Editing a minibinder against a Tissierellia response regulator

The target is a response regulator transcription factor from Tissierellia, possibly just one domain of it.

Target sequence: MKSKTITIMLADSHPICLYGLKHIIESQENLSVISTARKENDIIEKALLTNPDILIIDPKLNDGDGFKSIRILKERGCKAKIILLLENICSERYMQASKINIEGYILKTAELDKILYSIREVNSGAIFIDENIEKELKHSDECINMSKLENQRLNILSQREFEILRLVASGLRNKTIAEQLYISEKTVKNHLTRIFKKIEVNDRVQATLFAIRAGMI

Starting binder: QSLREEFRRALRQLRNFEDMSPSQQHQSIFQGRLLLFVLRARGVMDEADIRALERLVRRWRRRLRQ

Backbone model:
Amino acid sequence: MKSKTITIMLADSHPICLYGLKHIIESQENLSVISTARKENDIIEKALLTNPDILIIDPKLNDGDGFKSIRILKERGCKAKIILLLENICSERYMQASKINIEGYILKTAELDKILYSIREVNSGAIFIDENIEKELKHSDECINMSKLENQRLNILSQREFEILRLVASGLRNKTIAEQLYISEKTVKNHLTRIFKKIEVNDRVQATLFAIRAGMI
Amino acid sequence: QSLREEFRRALRQLRNFEDMSPSQQHQSIFQGRLLLFVLRARGVMDEADIRALERLVRRWRRRLRQ
């Protein structure tokens, strides 16, 4: 026996990802994909059954959370080293992953040869972190924070104010809004003044953009 | 046969790229890159078709890097 084969399990909800990753990995000497899984419970079952050296997993599963599968595997004594293959990741999830001793972090935007490199680094006992993880953390955190702020401001609006804002964002003029709601144009303008103050915008264009970002339309 | 279906699906996804969420965009590019590798290794498709998929993958990957 000349050298030991590194055994790999792949977990991803997308069949083409499993098929393609298996093909790339098995093009390399001494790498073998011994198992694949798409679903939360299958990951647990097959990893315990086959005991791979490395589990490469996209934790964003169609049926659940791959981090839950990883936690259960570690609780049950699975010794597989874990490489996350990520579409994105926010700071909260990164902190959760660091607490359970993940050995590899790779973005799906990375060059495919980086995946092969990470397998060998992690198998040798190293930790591998894609150099672009910090940039992805900032981007994902910014998107989450923006959505939270906008939703908080919407909760301040009364039912009538919410309806008026939706009509504004749909492109209706004050006269048309007044007709639809059976109120005067002056009353619509008074409502808009309060709405703009509550959602912290200065004009109708900003209000429309706010409504689009908040998912009102 | 199933690779031909995956090829057609990948083309449809990448032609609708701008309508996808950022996460779906990254996923569709990743899947396209994997599929290109497989198609070339297996040699089951016309090179012109493979290059058409490759041009779309490269175009959208470049767009996202900007």
């Amino acid at each position: 026996m000349k050298s030991k084969t590194i055994t790999i399990m792949l977990a991803d909800s997308h069949p083409i990802c499993l098929y393609g990753l298996k093909h790339i990995i098995e093009s390399q000497e001494n790498l073998s994909v011994i198992s694949t899984a798409r679903k939360e419970n299958d990951i647990i079952e097959k990893a315990l059954l086959t005991n791979p050296d490395i589990l490469i997993i996209d934790p964003k599963l169609n049926d659940g959370d791959g981090f839950k599968s990883i936690r259960i595997l570690k609780e049950r004594g699975c010794k597989a080293k874990i490489i996350l293959l990520l579409e994105n990741i926010c700071s909260e999830r990164y902190m959760q992953a660091s607490k359970i001793n993940i050995e590899g972090y790779i973005l799906k935007t990375a060059e495919l040869d980086k995946i092969l490199y990470s397998i060998r680094e992690v198998n040798s006992g190293a930790i591998f972190i894609d150099e672009n993880i910090e940039k992805e953390l900032k981007h994902s955190d910014e998107c989450i924070n923006m959505s939270k702020l906008e939703n908080q401001r919407l909760n301040i609006l009364s039912q009538r104010e919410f309806e008026i804002l939706r009509l504004v964002a749909s492109g209706l003029r004050n006269k048309t809004i007044a007709e639809q709601l059976y109120i005067s144009e002056k009353t619509v303008k008074n409502h808009l003044t309060r709405i703009f103050k509550k959602i912290e915008v200065n004009d109708r264009v900003q209000a429309t953009l706010f409504a689009i970002r908040a998912g009102m339309i | 046969q199933s690779l031909r279906e995956e090829f057609r699906r990948a083309l449809r996804q990448l032609r609708n790229f701008e309508d996808m969420s950022p996460s779906q965009q990254h996923q569709s590019i990743f899947q396209g890159r994997l599929l290109l590798f497989v198609l070339r290794a297996r040699g089951v498709m016309d090179e012109a078709d493979i290059r058409a998929l490759e041009r779309l993958v490269r175009r959208w990957r470049r767009r996202l890097r900007q």

All structures here are computer models, and the binding outcomes are predictions from them rather than measurements.

The first mutant was Q31->R, in the binder's second helix, where glutamine rested against target I16 and C17. So here's the deal: it was predicted to bind worse than the starting design. No reliable pose emerged, though a long, charged side chain may be a poor fit beside those nonpolar residues.

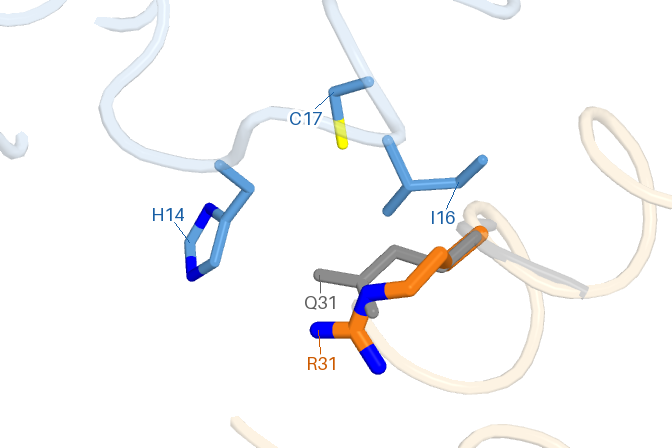
Q31->R overlaid on the earlier pose near target H14, I16 and C17, with the old side chain gray, the new one orange and target residues blue. Dashes in these pictures mark polar contacts in a single prediction; a bond that most other predictions lack is treated as absent in the text.

Next came R33->I in the same helix. Arginine hydrogen-bonded to the target backbone at K108 and A110 and lay against L112. Engineered into the starting design, the edit loosened predicted binding and left the pose uncertain. Isoleucine's side chain cannot form hydrogen bonds, which probably mattered.

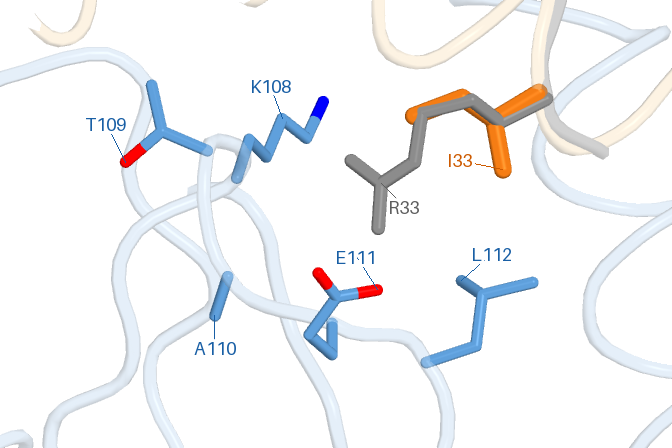
R33->I beside target K108 through L112.

R33->Y took out the same arginine, together with A41->L, where alanine touched target H23. Computationally, this mutant bound less well than the starting design, with no dependable pose. A rigid tyrosine may struggle to reach the target backbone as arginine did, but the edits were not separated here.

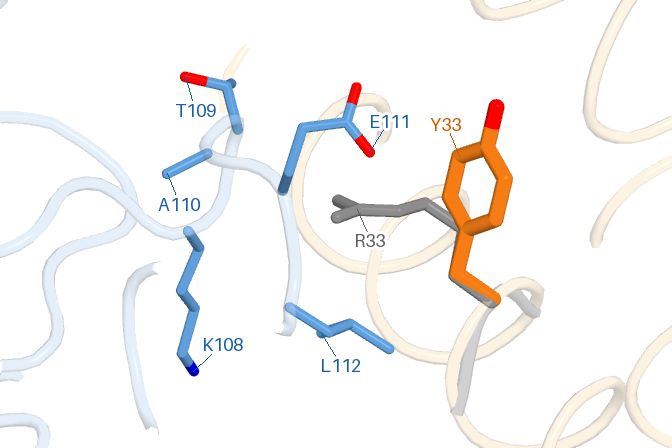
R33->Y beside target K108 through L112.

Another mutant paired L3->H with F30->L. In the first helix, L3 touched target Y19, while F30 in the second nestled among target C17, L21, L85, K108, L112 and I115. Predicted binding was worse than the start's, and the model could not place the binder with confidence. Leucine may underfill that largely greasy pocket, though the more polar histidine could also have contributed.

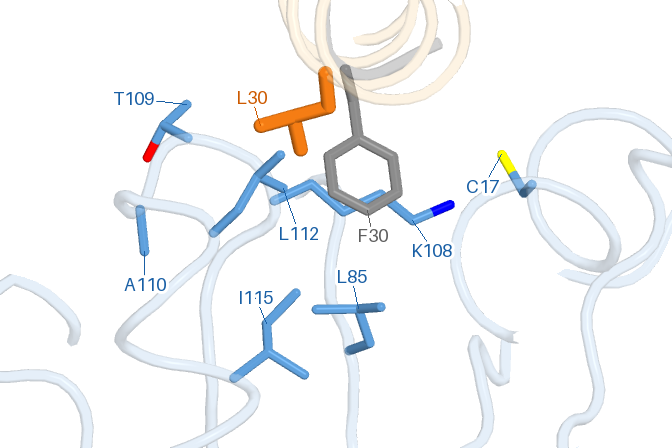
F30->L overlaid on the earlier pose among target C17, L85, K108, L112 and I115.

Q1->M changed the binder's N-terminal residue, which had no consistent contact with the target. This edit tightened predicted binding by a large margin. Methionine settled against target P15, I16 and Y19, likely covering a hydrophobic patch that polar glutamine had left open. Binder R42 lost a contact with target H23, but M1 was kept, making this the best design so far.

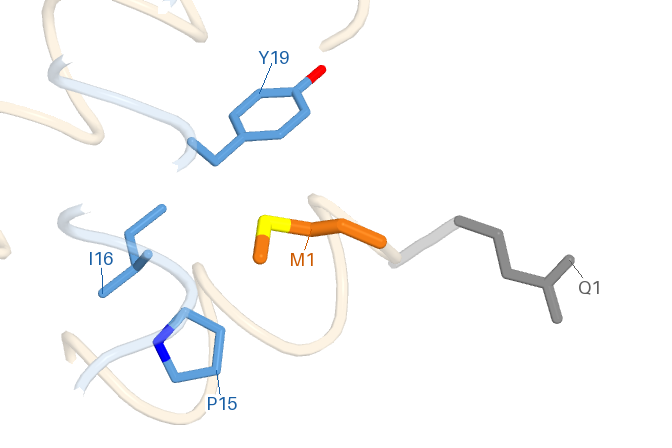
Q1->M near target P15, I16 and Y19, with the old binder overlaid on the new pose.

R61->E reversed a charge in the third helix, where arginine formed a salt bridge with target E111 and a hydrogen bond to the T109 backbone. Computationally, the mutant bound far worse than the best design so far. Glutamate made no lasting contact, and its negative charge was probably repelled by E111. The edit was dropped.

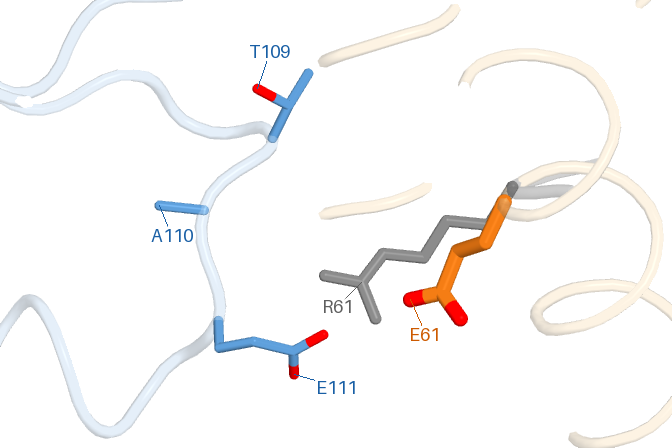
R61->E near target T109, A110 and E111.

R9->Q replaced a first-helix arginine that only grazed target I16. Here's how that went: predicted binding was worse, so R9 stayed. Glutamine did not engage the target, and binder M1 lost its contacts with target P15, I16 and Y19. R9 may therefore help indirectly, by positioning the N-terminus.

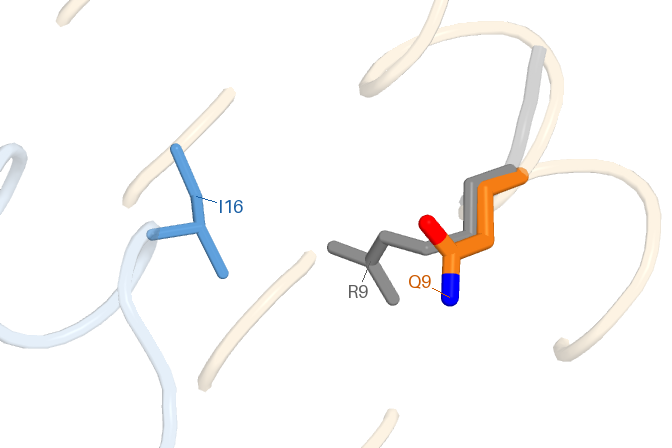
R9->Q near target I16.

R9->S changed that arginine again, this time with L34->I in the second helix, where leucine sat against target C17, G20, L21 and L112. Engineered into the best design so far, the pair loosened predicted binding. Serine made no stable contact, isoleucine traded target C17 for I16, and binder H26 picked up target E87. M1 again came off its patch, which fits a supporting role for R9, although L34->I may have added to the cost.

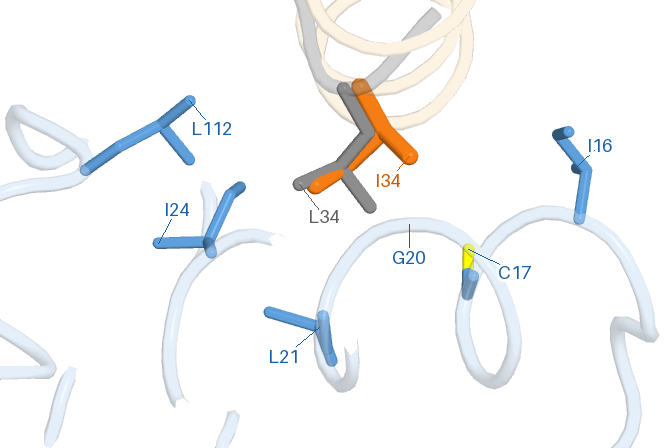
L34->I among target I16, C17, G20, L21 and L112.

L34->I was then combined with R65->N, replacing a third-helix arginine that was salt-bridged to target E111. Computationally, this bound less well than the best design so far. The bridge vanished, and isoleucine made the same trade as before. Binder Q31 also lost target C17, and binder V38 lost target H23. Either the missing charge or isoleucine's different branching could have been responsible, and neither edit was kept.

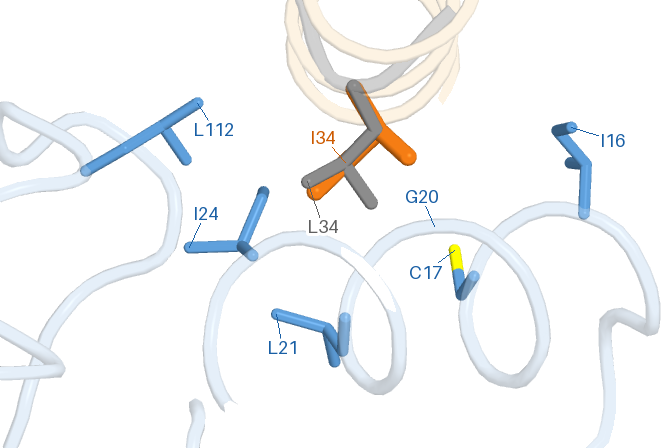
L34->I with target I16, C17, G20, L21, I24 and L112.

F37->Y and R42->E came together in the second helix. F37 leaned on target H23 and I24, and R42 hydrogen-bonded to target Y19. So here's the deal with this pair: it was predicted to bind better. Tyrosine kept the ring's contacts, while glutamate hydrogen-bonded to both Y19 and H23. Elsewhere, target E87 gained a contact with binder H26 and lost its hydrogen bond to binder S23. A carboxylate plausibly suits tyrosine and histidine donors, but neither edit was tested alone. Both were carried forward.

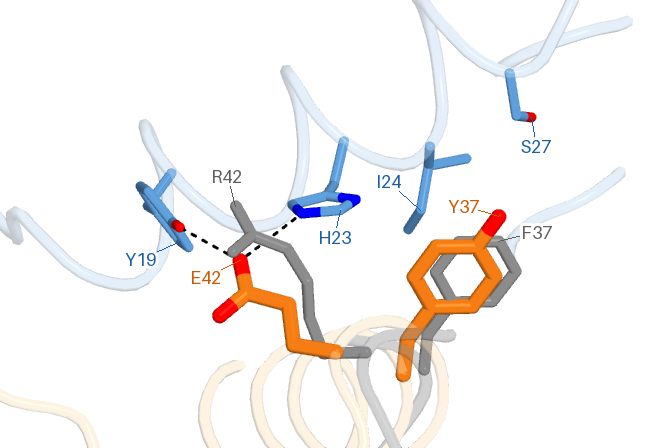
F37->Y and R42->E near target Y19, H23, I24 and S27.

R61->H revisited the arginine that engaged target E111 and the T109 backbone. Engineered into the best design so far, it weakened predicted binding and was set aside. Histidine kept the backbone hydrogen bond but not the salt bridge. Binder S23 regained target E87, while binder E42 lost its bond to target H23. Mostly neutral histidine costing less than glutamate suggests that positive charge matters here.

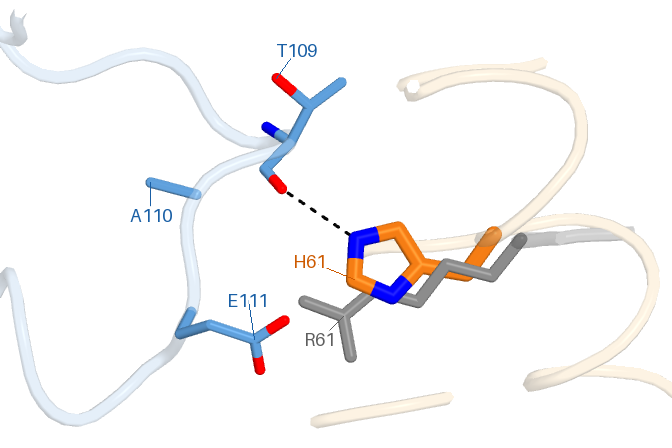
R61->H near target T109, A110 and E111.

R33->Q replaced the arginine that bonded to the target's K108 and A110 backbone and touched L112. Computationally, it bound about as well as the best design so far, and R33 stayed. Glutamine retained the A110 bond and the L112 contact. Among other shifts, binder R65 lost its bridge to target E111 while binder R61 leaned more closely on that residue. Considering isoleucine and tyrosine too, albeit in an earlier background, position 33 seems to need a flexible hydrogen-bond donor more than a charge.

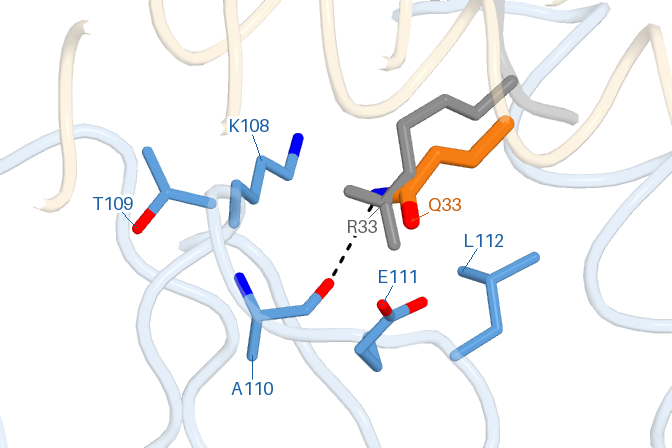
R33->Q beside target K108 through L112.

L34->R changed the leucine lying against target C17, G20, L21 and L112. The prediction for this one was far worse binding, with no trustworthy pose. It likely forced a bulky, charged group into a snug hydrophobic site with nothing to neutralize it. L34 was retained.

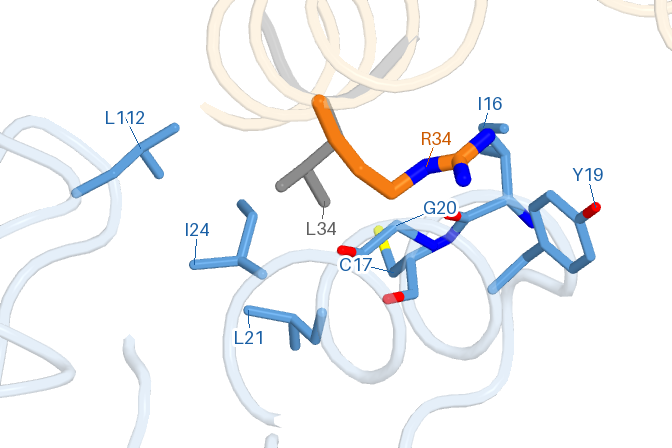
L34->R overlaid on the earlier pose among target I16, C17, G20, L21 and L112.

A41->L returned by itself, at an alanine that by now had no regular target contact. Engineered into the best design so far, it left predicted binding about the same and was not adopted. Leucine reached target H23, but binder V38 and E42 lost their interactions with that histidine, so it probably just exchanged contacts. That also points toward R33->Y as the trouble in the earlier pair, though the background had changed.

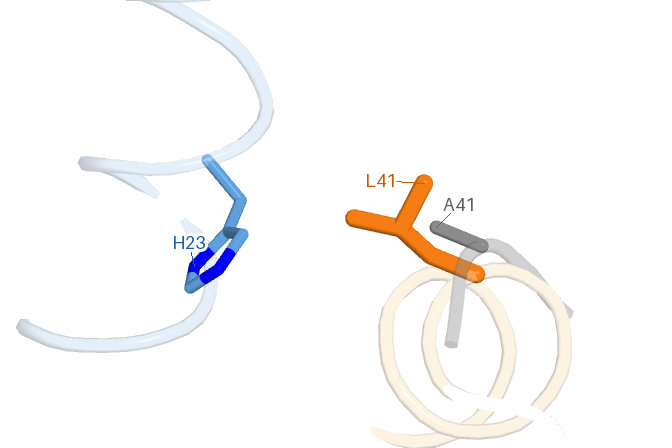
A41->L beside target H23.

M1->W replaced the methionine covering target P15, I16 and Y19. Computationally, the mutant bound more favorably than the best design so far, and W1 was carried forward. Tryptophan touched the same residues, and its broad ring presumably covered them more fully. The gain came even though binder R61 lost its hydrogen bond to the target T109 backbone.

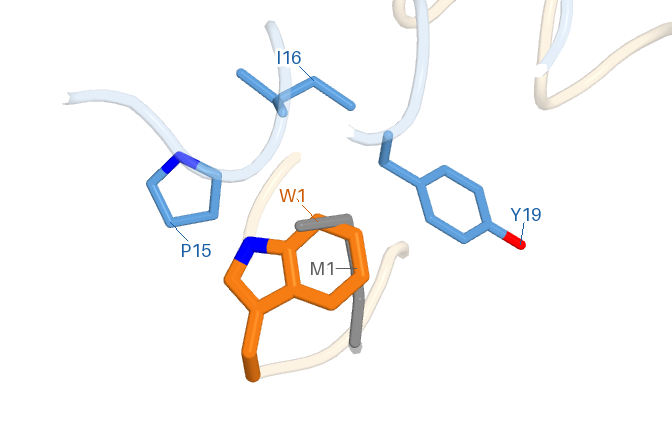
M1->W near target P15, I16 and Y19, with the old binder overlaid on the new pose.

Q27->S was paired with M45->L. In the second helix, Q27 hydrogen-bonded to target H14, E87 and K108, while M45 sat in a loop without a persistent target contact. So here's the deal: predicted binding was worse, and the pair was dropped. Serine kept only E87, which binder S23 also bonded to, and L45 stayed clear of the target. Losing glutamine's reach may have hurt, but an indirect effect of the loop edit cannot be excluded.

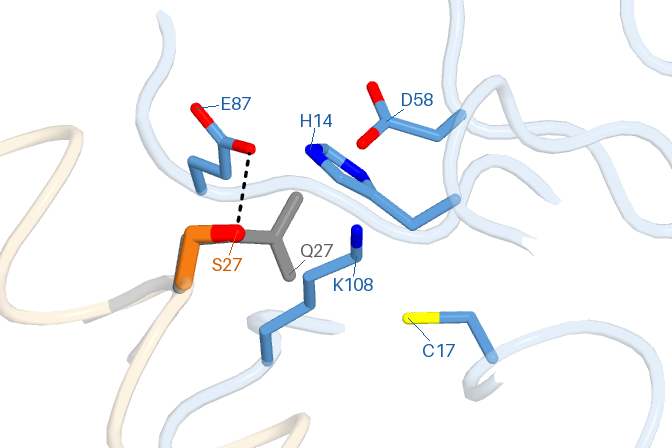
Q27->S near target H14, C17, E87 and K108.

Q31->R was tried again, now with glutamine touching target H14 as well as I16 and C17. Engineered into the best design so far, it loosened predicted binding and was not kept. Arginine held those contacts and added a hydrogen bond to H14, but binder H26 lost target E87 and binder F30 lost target L112. Its bulk may have nudged the helix out of its seat.

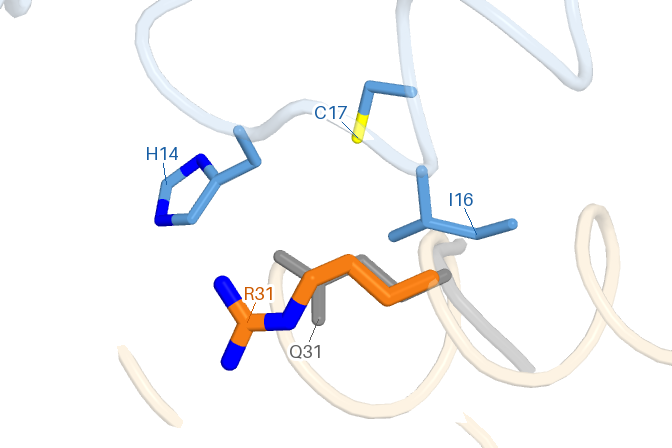
Q31->R near target H14, I16 and C17.

H26->V was combined with Q27->S. H26 hydrogen-bonded to the target E87 backbone and touched T109, and Q27 still bonded to target H14, E87 and K108. Computationally, this mutant bound better than the best design so far, and both edits were kept. Valine fitted against target E87, K108 and T109, and serine merely touched E87. Both positions gave up their hydrogen bonds, and binder F30 lost target L21, so the contacts do not readily explain the gain. Since Q27->S fared worse alongside M45->L, valine may have made the difference, perhaps by letting the helix sit closer, but it was never tested alone.

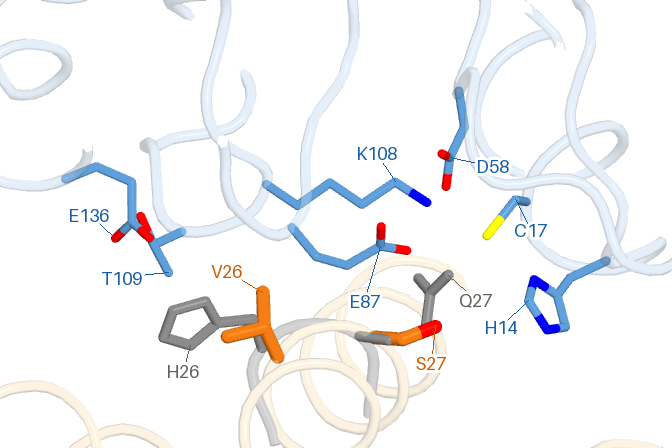
H26->V and Q27->S near target H14, E87, K108 and T109.

That mutant was the best overall, predicted to bind far better than the start and modeled with a confident interface. It carried Q1->W, H26->V, Q27->S, F37->Y and R42->E.

Final binder: WSLREEFRRALRQLRNFEDMSPSQQVSSIFQGRLLLYVLRAEGVMDEADIRALERLVRRWRRRLRQ

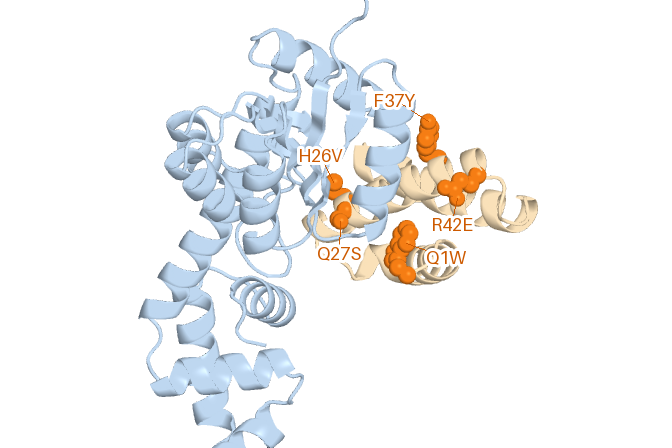
The whole final complex, with the target pale blue, the binder pale orange and side chains that differ from the start as orange spheres.

For this target, the predictions favored a hydrophobic core on the binder's second helix: phenylalanine at 30 against target C17, L85, L112 and I115, and leucine at 34 against target C17, G20, L21 and L112. They also favored a large hydrophobic residue at binder position 1 over target P15, I16 and Y19, with tryptophan the best tried and binder R9 apparently supporting it.

Around that core, they favored a flexible donor at binder position 33 for the target backbone at A110, and arginine at 61 facing target E111, with R65 as a less certain helper. Binder Y37 and E42 suited the target's Y19, H23 and I24 surface, and compact V26 and S27 suited the area around target E87, but each benefit was seen only for the pair.

The predictions argued against arginine at binder positions 31 or 34, a negative or neutral replacement at 61, isoleucine or probably tyrosine at 33, and shortening R9. Extra bulk at 41 brought no predicted benefit.